The target is a bacterial dTDP-4-dehydrorhamnose 3,5-epimerase.

Target sequence: MFLITCKKYNDKRGYFIESYNREEFASIDVNNIFVQDNLSFSLKAGTIRGLHFQKGSFEQSKLLKVISGSILDIFVDIRQDSPNFGKHFSYNLNSESGSLLIPRGFAHGFCSLEDNTLISYKVDNFYNKESESGIIWSDPDLNIKWPEFGNYEISEKDKELLSLKELIK

Starting nanobody, numbered sequentially: DVQLVESGGGVVQPGGSLRLSCVASGYSISVLSLGWYRQAPGKEREKVAHINRRGITLYADSAKGRFTISRDESKNTVYLQMNSLRPEDTAAYYCRAKLLSTKVIYWGQGTLVTVSS

Backbone model:
């Protein structure tokens, strides 16, 4: 996982930022060919999305930026030969944090920390329904310390995901 | 050819700070993409941070929030400010330059950082 910071040009109208430039990113060894851009808007703080990944030849790297609001971002190493297999990592991100490059082989999710949180992310492989998979947000072995919101907004699909232990059986 | 000379390594206690410097010669850093890598004993060399001519920075997970890469064209130098050092930061630190026109990569000889109590 890598954090990338681009220059923000401010004036009285607001700001301009080149949030992605293929040549400039290639110069710092970010050589991904991004093919699909996604937006995610979370109305309420405490919205959990994930943990998601795509299997096999449809694995994705993600370049994620918070546009407005803030998130706790979570990734779980699911590379079978990794010494960190099954470990999770967390980062607080907001619109000033730069962009997060998440390599292939990680399950990814986040929790919105503010109402009206908007994120954008690029992926280097197309959506593929048959390769979709995920890990339940509440996996007892991962034991992710989600922010305390009393109630979380979670889709029925995400509530029905398997634990990591069940996925590797 | 590009020559890179690192300095600023040393022995420091946990929680301490060091500033590494890498002076480039042969080319202005305005035409180089610059980075810091490290190699701990028995481990593969790993990326720590990069900066390009436009000031776009990249940080590895291990460096995020503690290390800052910067550059000074007037001194033809790239820096790595390392704060809140931990024993796991103990490694040889290498400066890397990529000449943008040829994509050839050049390495410095390294500077040793030891973090121990």
């Amino acid at each position: 996982m890598f954090l990338i910071t681009c220059k923000k040009y401010n004036d009285k109208r607001g700001y301009f930022i080149e949030s992605y430039n293929r040549e400039e990113f290639a110069s710092i060894d970010v050589n991904n060919i991004f093919v699909q851009d996604n937006l995610s808007f979370s109305l309420k703080a405490g919205t959990i999305r994930g943990l998601h990944f795509q299997k096999g030849s449809f694995e994705q790297s993600k370049l994620l930026k918070v546009i407005s609001g803030s998130i706790l971002d979570i990734f779980v190493d699911i590379r079978q030969d990794s010494p960190n297999f099954g470990k999770h990592f967390s980062y607080n991100l907001n619109s000033e944090s730069g962009s997060l490059l998440i390599p292939r082989g990680f399950a990814h999710g986040f929790c919105s920390l503010e109402d009206n949180t908007l994120i954008s992310y690029k992926v280097d492989n197309f959506y593929n329904k048959e390769s979709e998979s995920g890990i339940i947000w509440s996996d007892p072995d991962l034991n992710i310390k989600w922010p305390e919101f009393g109630n979380y907004e979670i889709s029925e699909k995400d509530k029905e995901l398997l634990s990591l232990k069940e996925l590797i059986k | 050819d590009v020559q890179l000379v690192e300095s600023g390594g040393g022995v420091v206690q946990p929680g301490g700070s060091l500033r590494l410097s890498c002076v480039a010669s042969g080319y202005s850093i305005s035409v180089l993409s610059l980075g810091w890598y490290r190699q701990a004993p028995g481990k593969e060399r790993e990326k720590v941070a990069h900066i390009n001519r436009r000031g776009i920075t990249l940080y590895a997970d291990s460096a995020k929030g503690r290390f800052t890469i910067s550059r000074d064209e007037s001194k033809n130098t790239v820096y790595l400010q390392m704060n809140s050092l931990r024993p796991e930061d103990t490694a040889a630190y290498y400066c890397r330059a990529k000449l943008l026109s040829t994509k050839v990569i050049y390495w410095g000889q390294g500077t040793l950082v030891t973090v121990s109590s």

All structures and binding outcomes here are computed predictions, not experimental measurements.

## Design 1

Would R53F+G55Y+L58F+Y59D help or hurt the predicted interaction with the target?

Result: Hurt, badly. In the binder's CDR2, F53 loses the salt bridge to target E24, and F58 gives up leucine's packing against target F2, I4 and I28. The backbone hydrogen bond to target L3 shifts from position 59 to 58, suggesting that bulky Y55, now against target F25 and its neighbours, displaces the loop.

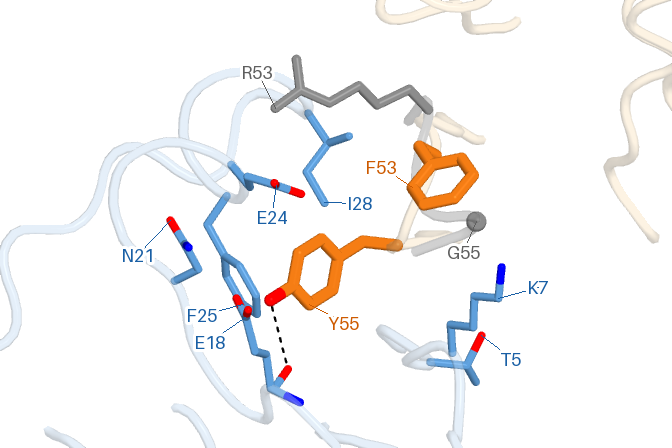
G55Y and R53F near target E18, E24 and F25, with the old binder overlaid on the new pose (old side chains gray, new orange, target blue). These views use one predicted model apiece and draw its polar contacts as dashes; the description keeps to bonds found in a majority of the models.

## Design 2

Any predicted binding penalty from I51L+N52G?

Result: None, and no bonus either. Position 51 only grazes target I28 either way. G52 loses asparagine's hydrogen bonds to target E24 and S27, but new bonds from binder Y37 and K47 to target D29 may compensate. The starting design stays.

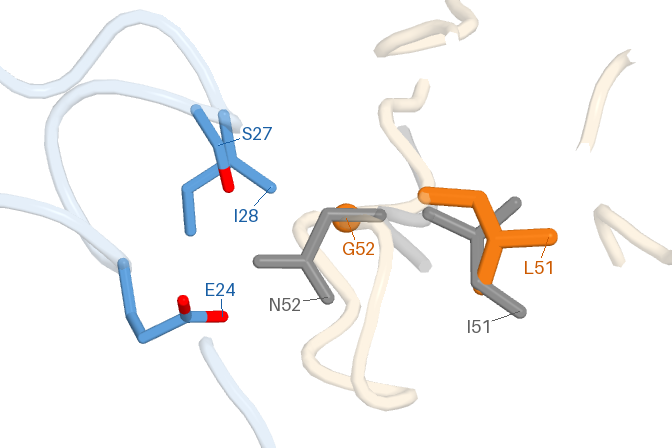
N52G and I51L beside target E24, S27 and I28.

## Design 3

Should T57S+L58N+L100F be avoided?

Result: Yes, predicted binding drops sharply. S57 keeps its backbone bond to target T5, and F100 in CDR3 gains packing on target E23 and S27. However, N58 loses target F2 and puts a polar amide among hydrophobic side chains, a likely cost.

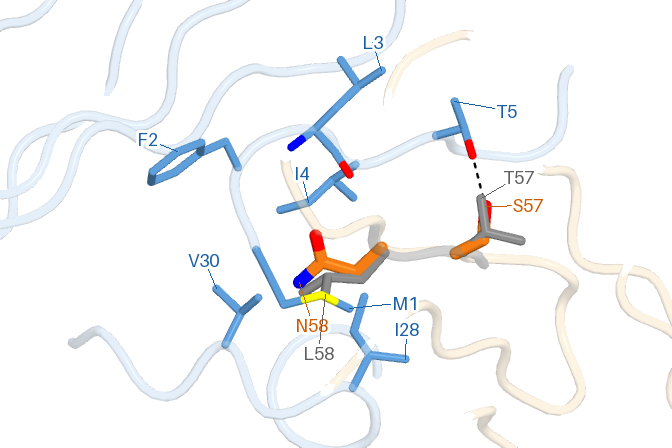
L58N and T57S with target F2, I4, T5 and I28.

## Design 4

Might R53K+R54Y+L58V+R96Y be expected to bind more poorly?

Result: Yes, far more poorly, and no reliable pose emerges. Tyrosines cannot recreate the salt bridges from binder R54 to target E18 and E24 or from binder R96 to target D29. Valine also has less reach than L58. Any of these could matter.

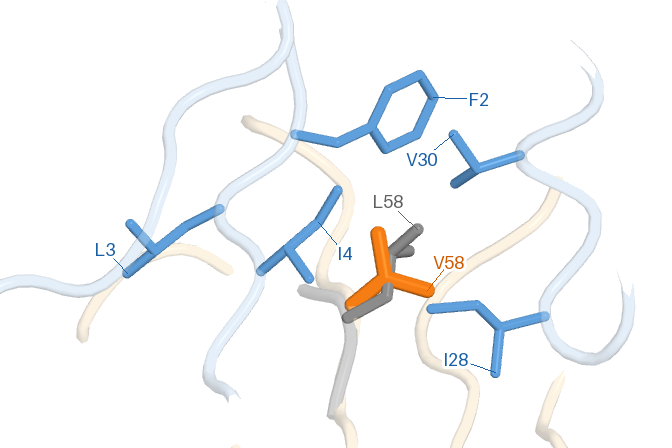
L58V near target F2, I4 and I28.

## Design 5

Would R54Y+L58F+R96L+K98V help or hurt predicted binding?

Result: Hurt, severely. The complex is too uncertain to read contacts from. The mutations strip away positive charges that paired with target E18, E24 and D29, plausibly a poor match for this acidic surface, while also enlarging binder residue 58.

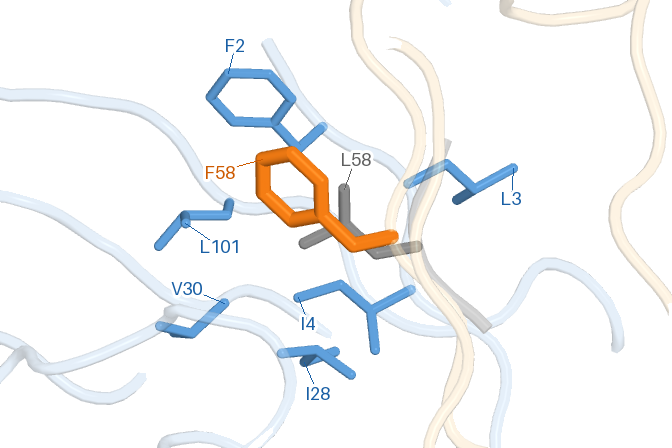
L58F near target F2, I4 and I28.

## Design 6

Does R53T+Y59P+K98R carry a predicted binding penalty?

Result: Yes, a large one, with no dependable binding arrangement. R98 stays positive, but T53 cannot form a salt bridge with target E24. Proline lacks a backbone NH, so P59 may disrupt the pairing Y59 made with target L3.

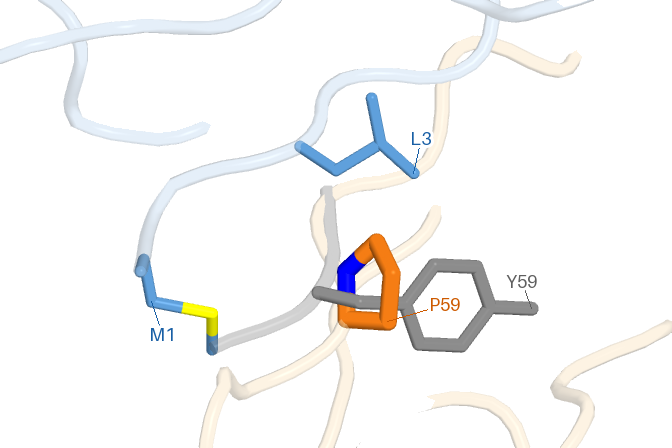
Y59P beside target M1 and L3.

## Design 7

Should I56T+K98L be avoided?

Result: No, it boosts predicted binding. The smaller T56 still touches target C6 but lets go of E24. L98 trades a salt bridge with target D29 for packing on S27, while binder Y37 and K47 gain hydrogen bonds to D29, perhaps making the lysine dispensable. Both mutations carry forward in the best design so far.

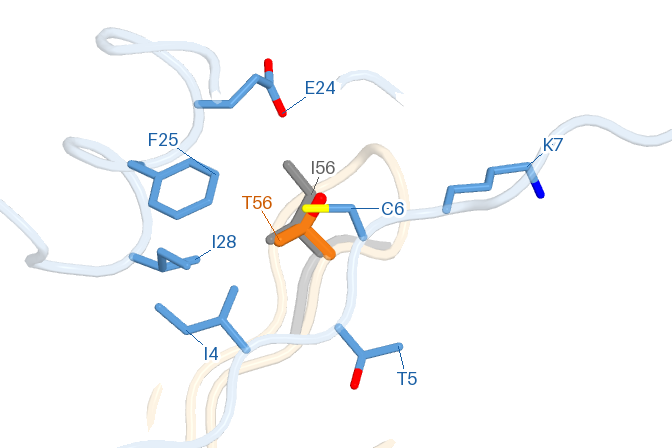
I56T near target C6 and E24.

## Design 8

Might N52H+T56K+T57S+L58M be expected to weaken binding?

Result: Yes, greatly, and the binder cannot be placed with confidence. Larger side chains replace N52, which bonded to target E24 and S27, and T56, which touched target C6. Flexible methionine replaces the leucine against target F2, I4 and I28. Crowding is possible, but the cause is unresolved.

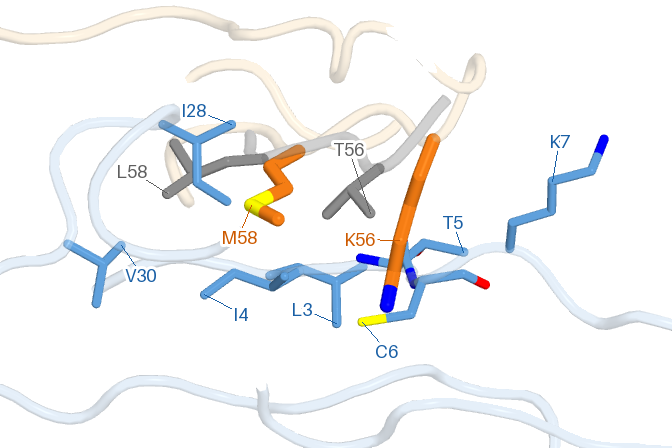
L58M and T56K overlaid on the earlier pose, near target I4, C6 and I28.

## Design 9

Would S33A+R53N+R54K+G55L help or hurt the modelled interaction?

Result: Help. In CDR1, A33 still packs on target S27, without serine's hydrogen bond. Position 53 already lacks steady contact, and L55 only brushes target T5. K54 stays against target E24 but loses arginine's links to Y9 and E18, while binder T56 gains a hydrogen bond to E24. These contacts do not clearly explain the gain. All four mutations join the best design so far.

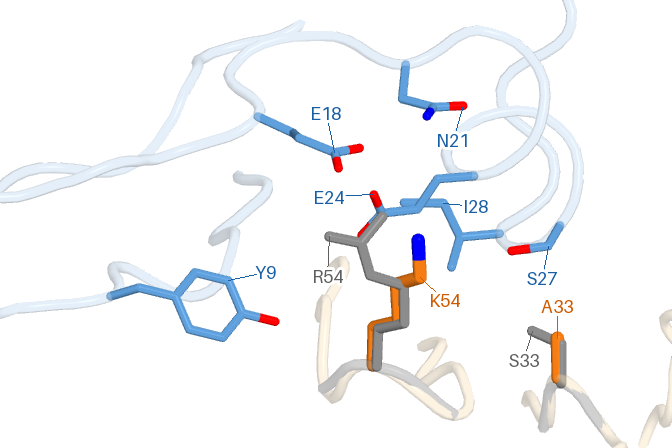
R54K and S33A with target Y9, E18, E24 and S27.

## Design 10

Any predicted penalty from N52D+T56L+Y59N+L98R?

Result: Yes, a penalty. D52 loses the hydrogen bond to target S27 and brings a negative charge close to target E24, where repulsion is likely. L56 packs more widely but cannot hydrogen-bond to E24. N59 keeps the backbone pairing with target L3, and R98 bonds to target A26's backbone.

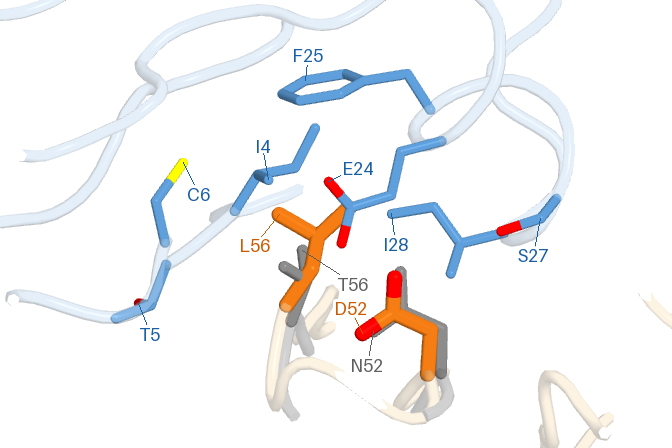
T56L and N52D near target E24, F25, S27 and I28.

## Design 11

Should A33S+L55E+T56V be avoided?

Result: Not necessarily; it is predicted to be neutral. S33 regains its hydrogen bond to target S27, and E55 forms a salt bridge with target K7. V56 loses threonine's bond to target E24 and makes only light contact. Gains and losses may cancel, and none of these mutations is kept.

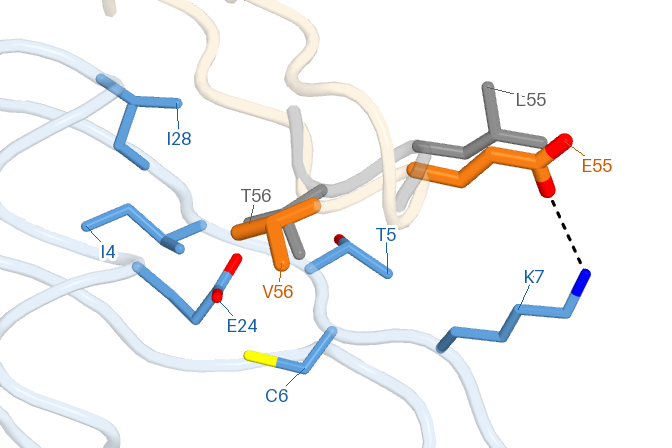
T56V and L55E near target C6, K7 and E24.

## Design 12

Might H50Y+L55M+L58R be expected to bind more poorly?

Result: Yes, much more poorly. Y50 reaches target M1 and M55 touches target K7. R58 bonds to the target backbone at M1, I28 and D29 but leaves F2, and binder Y37 and K47 lose their hydrogen bonds to D29. Placing a charge in the hydrophobic patch may cost more than the new contacts repay.

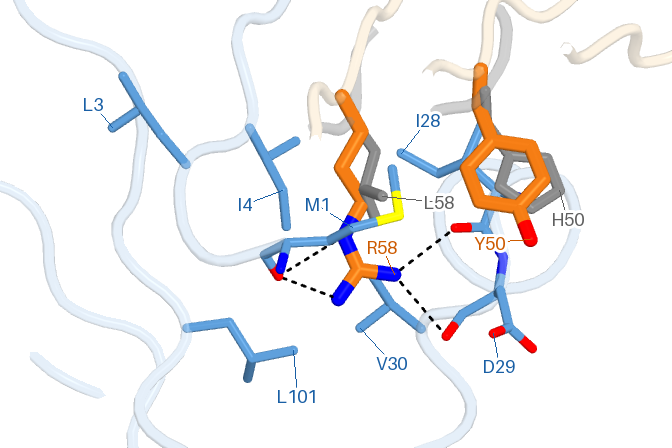
L58R and H50Y among target M1, I4, I28 and D29.

## Design 13

Would H50N+T56V+L100V help or hurt predicted binding?

Result: Help. The compact N50 keeps histidine's packing on target I28 and adds a hydrogen bond to its backbone, while binder Y37 settles against target D29. V56 touches the target lightly, and V100 has no steady contact. The new bond is a plausible contributor, though H50N is never tested alone. All three mutations enter the best design so far.

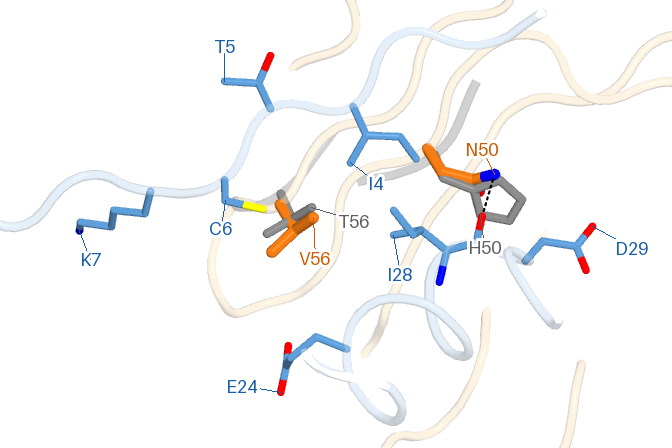
T56V and H50N near target C6, E24, I28 and D29.

## Design 14

Is a binding penalty predicted for N52R+V56I+R96Y+L98N?

Result: Yes. R52 forms a salt bridge with target E24, but binder K54 loses its own, and binder K103 loses one with target E23. I56 packs more firmly on target E24, F25 and I28. Y96 and N98 bond to target S27's backbone, probably a poor exchange for R96's salt bridge with target D29.

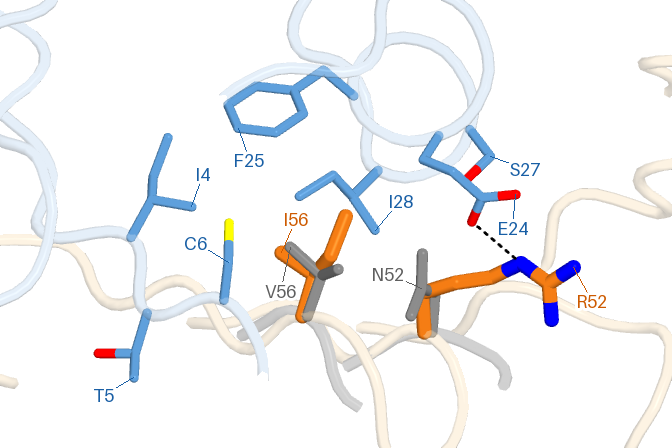
V56I and N52R beside target E24, F25, S27 and I28.

## Design 15

Should L55S+L58I+Y59F+R96M be avoided?

Result: Yes, predicted binding falls steeply. I58 and F59 retain their predecessors' contacts, and S55 remains marginal. M96, however, loses target D29, and binder Y37 and K47 stop packing on it. Although K47 gains a salt bridge there, losing the arginine is the likeliest cause.

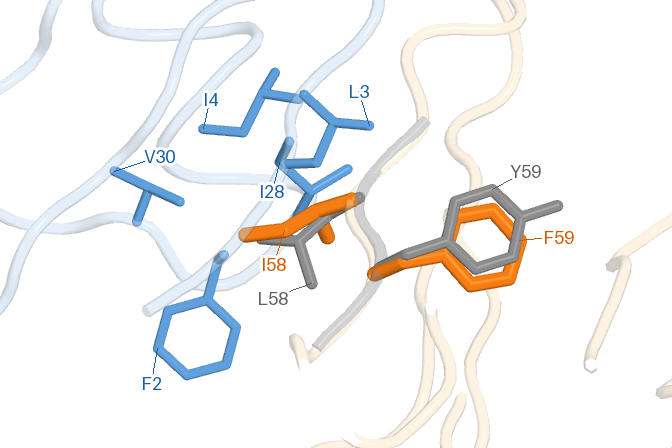
L58I and Y59F with target F2, L3, I4 and I28.

## Design 16

Might L55I+Y59D+L98R+K103R be expected to weaken binding?

Result: Yes, poorer binding is expected. R98 and R103 both pair with target E23, but CDR2 appears to slip. I55 moves onto target E24, F25 and I28, D59 loses the backbone bond to target L3, binder T57 loses its bond to target T5, and binder L58 leaves target F2 and I4.

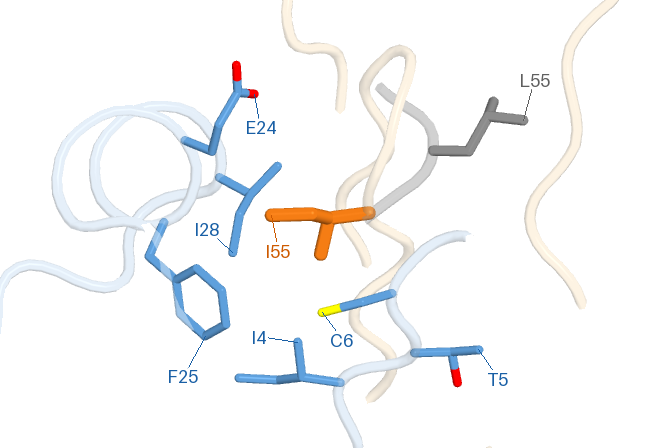
L55I near target E24, F25 and I28, with the old binder overlaid on the new pose.

## What this target wants

Design 13 is the overall best, with a confidently modelled interface and far better predicted binding than the start. It carries S33A+H50N+R53N+R54K+G55L+I56V+K98L+L100V.

Final sequence: DVQLVESGGGVVQPGGSLRLSCVASGYSISVLALGWYRQAPGKEREKVANINNKLVTLYADSAKGRFTISRDESKNTVYLQMNSLRPEDTAAYYCRALLVSTKVIYWGQGTLVTVSS

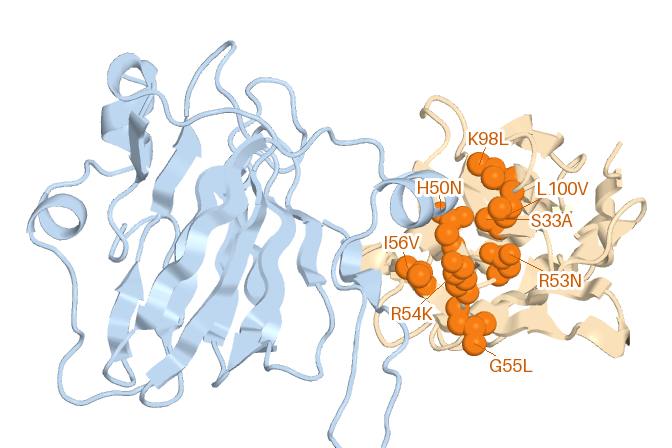
The final complex, with the target pale blue, the binder pale orange and mutated side chains as orange spheres.

The predictions favor a binder that pairs with the target's N-terminal strand, through backbone bonds from binder T57, Y59 and D61 to target T5, L3 and M1. They also favor leucine at binder position 58, against target F2, I4 and I28. Every design replacing L58 or Y59 fares worse, although other mutations always accompany those changes.

Around target D29, they favor binder R96, supported by Y37 and K47, with compact N50 bonding to neighbouring I28. Along the target helix, binder K54 and K103 complement E24 and E23, while A33 and L98 pack on S27. Small, uncharged residues suit binder positions 52 and 56, such as asparagine at 52 and valine or threonine at 56.

The predictions argue against removing R96, placing an acid beside target E24, or adding bulk that shifts CDR2 out of register. Extra contacts alone do not ensure better predicted binding.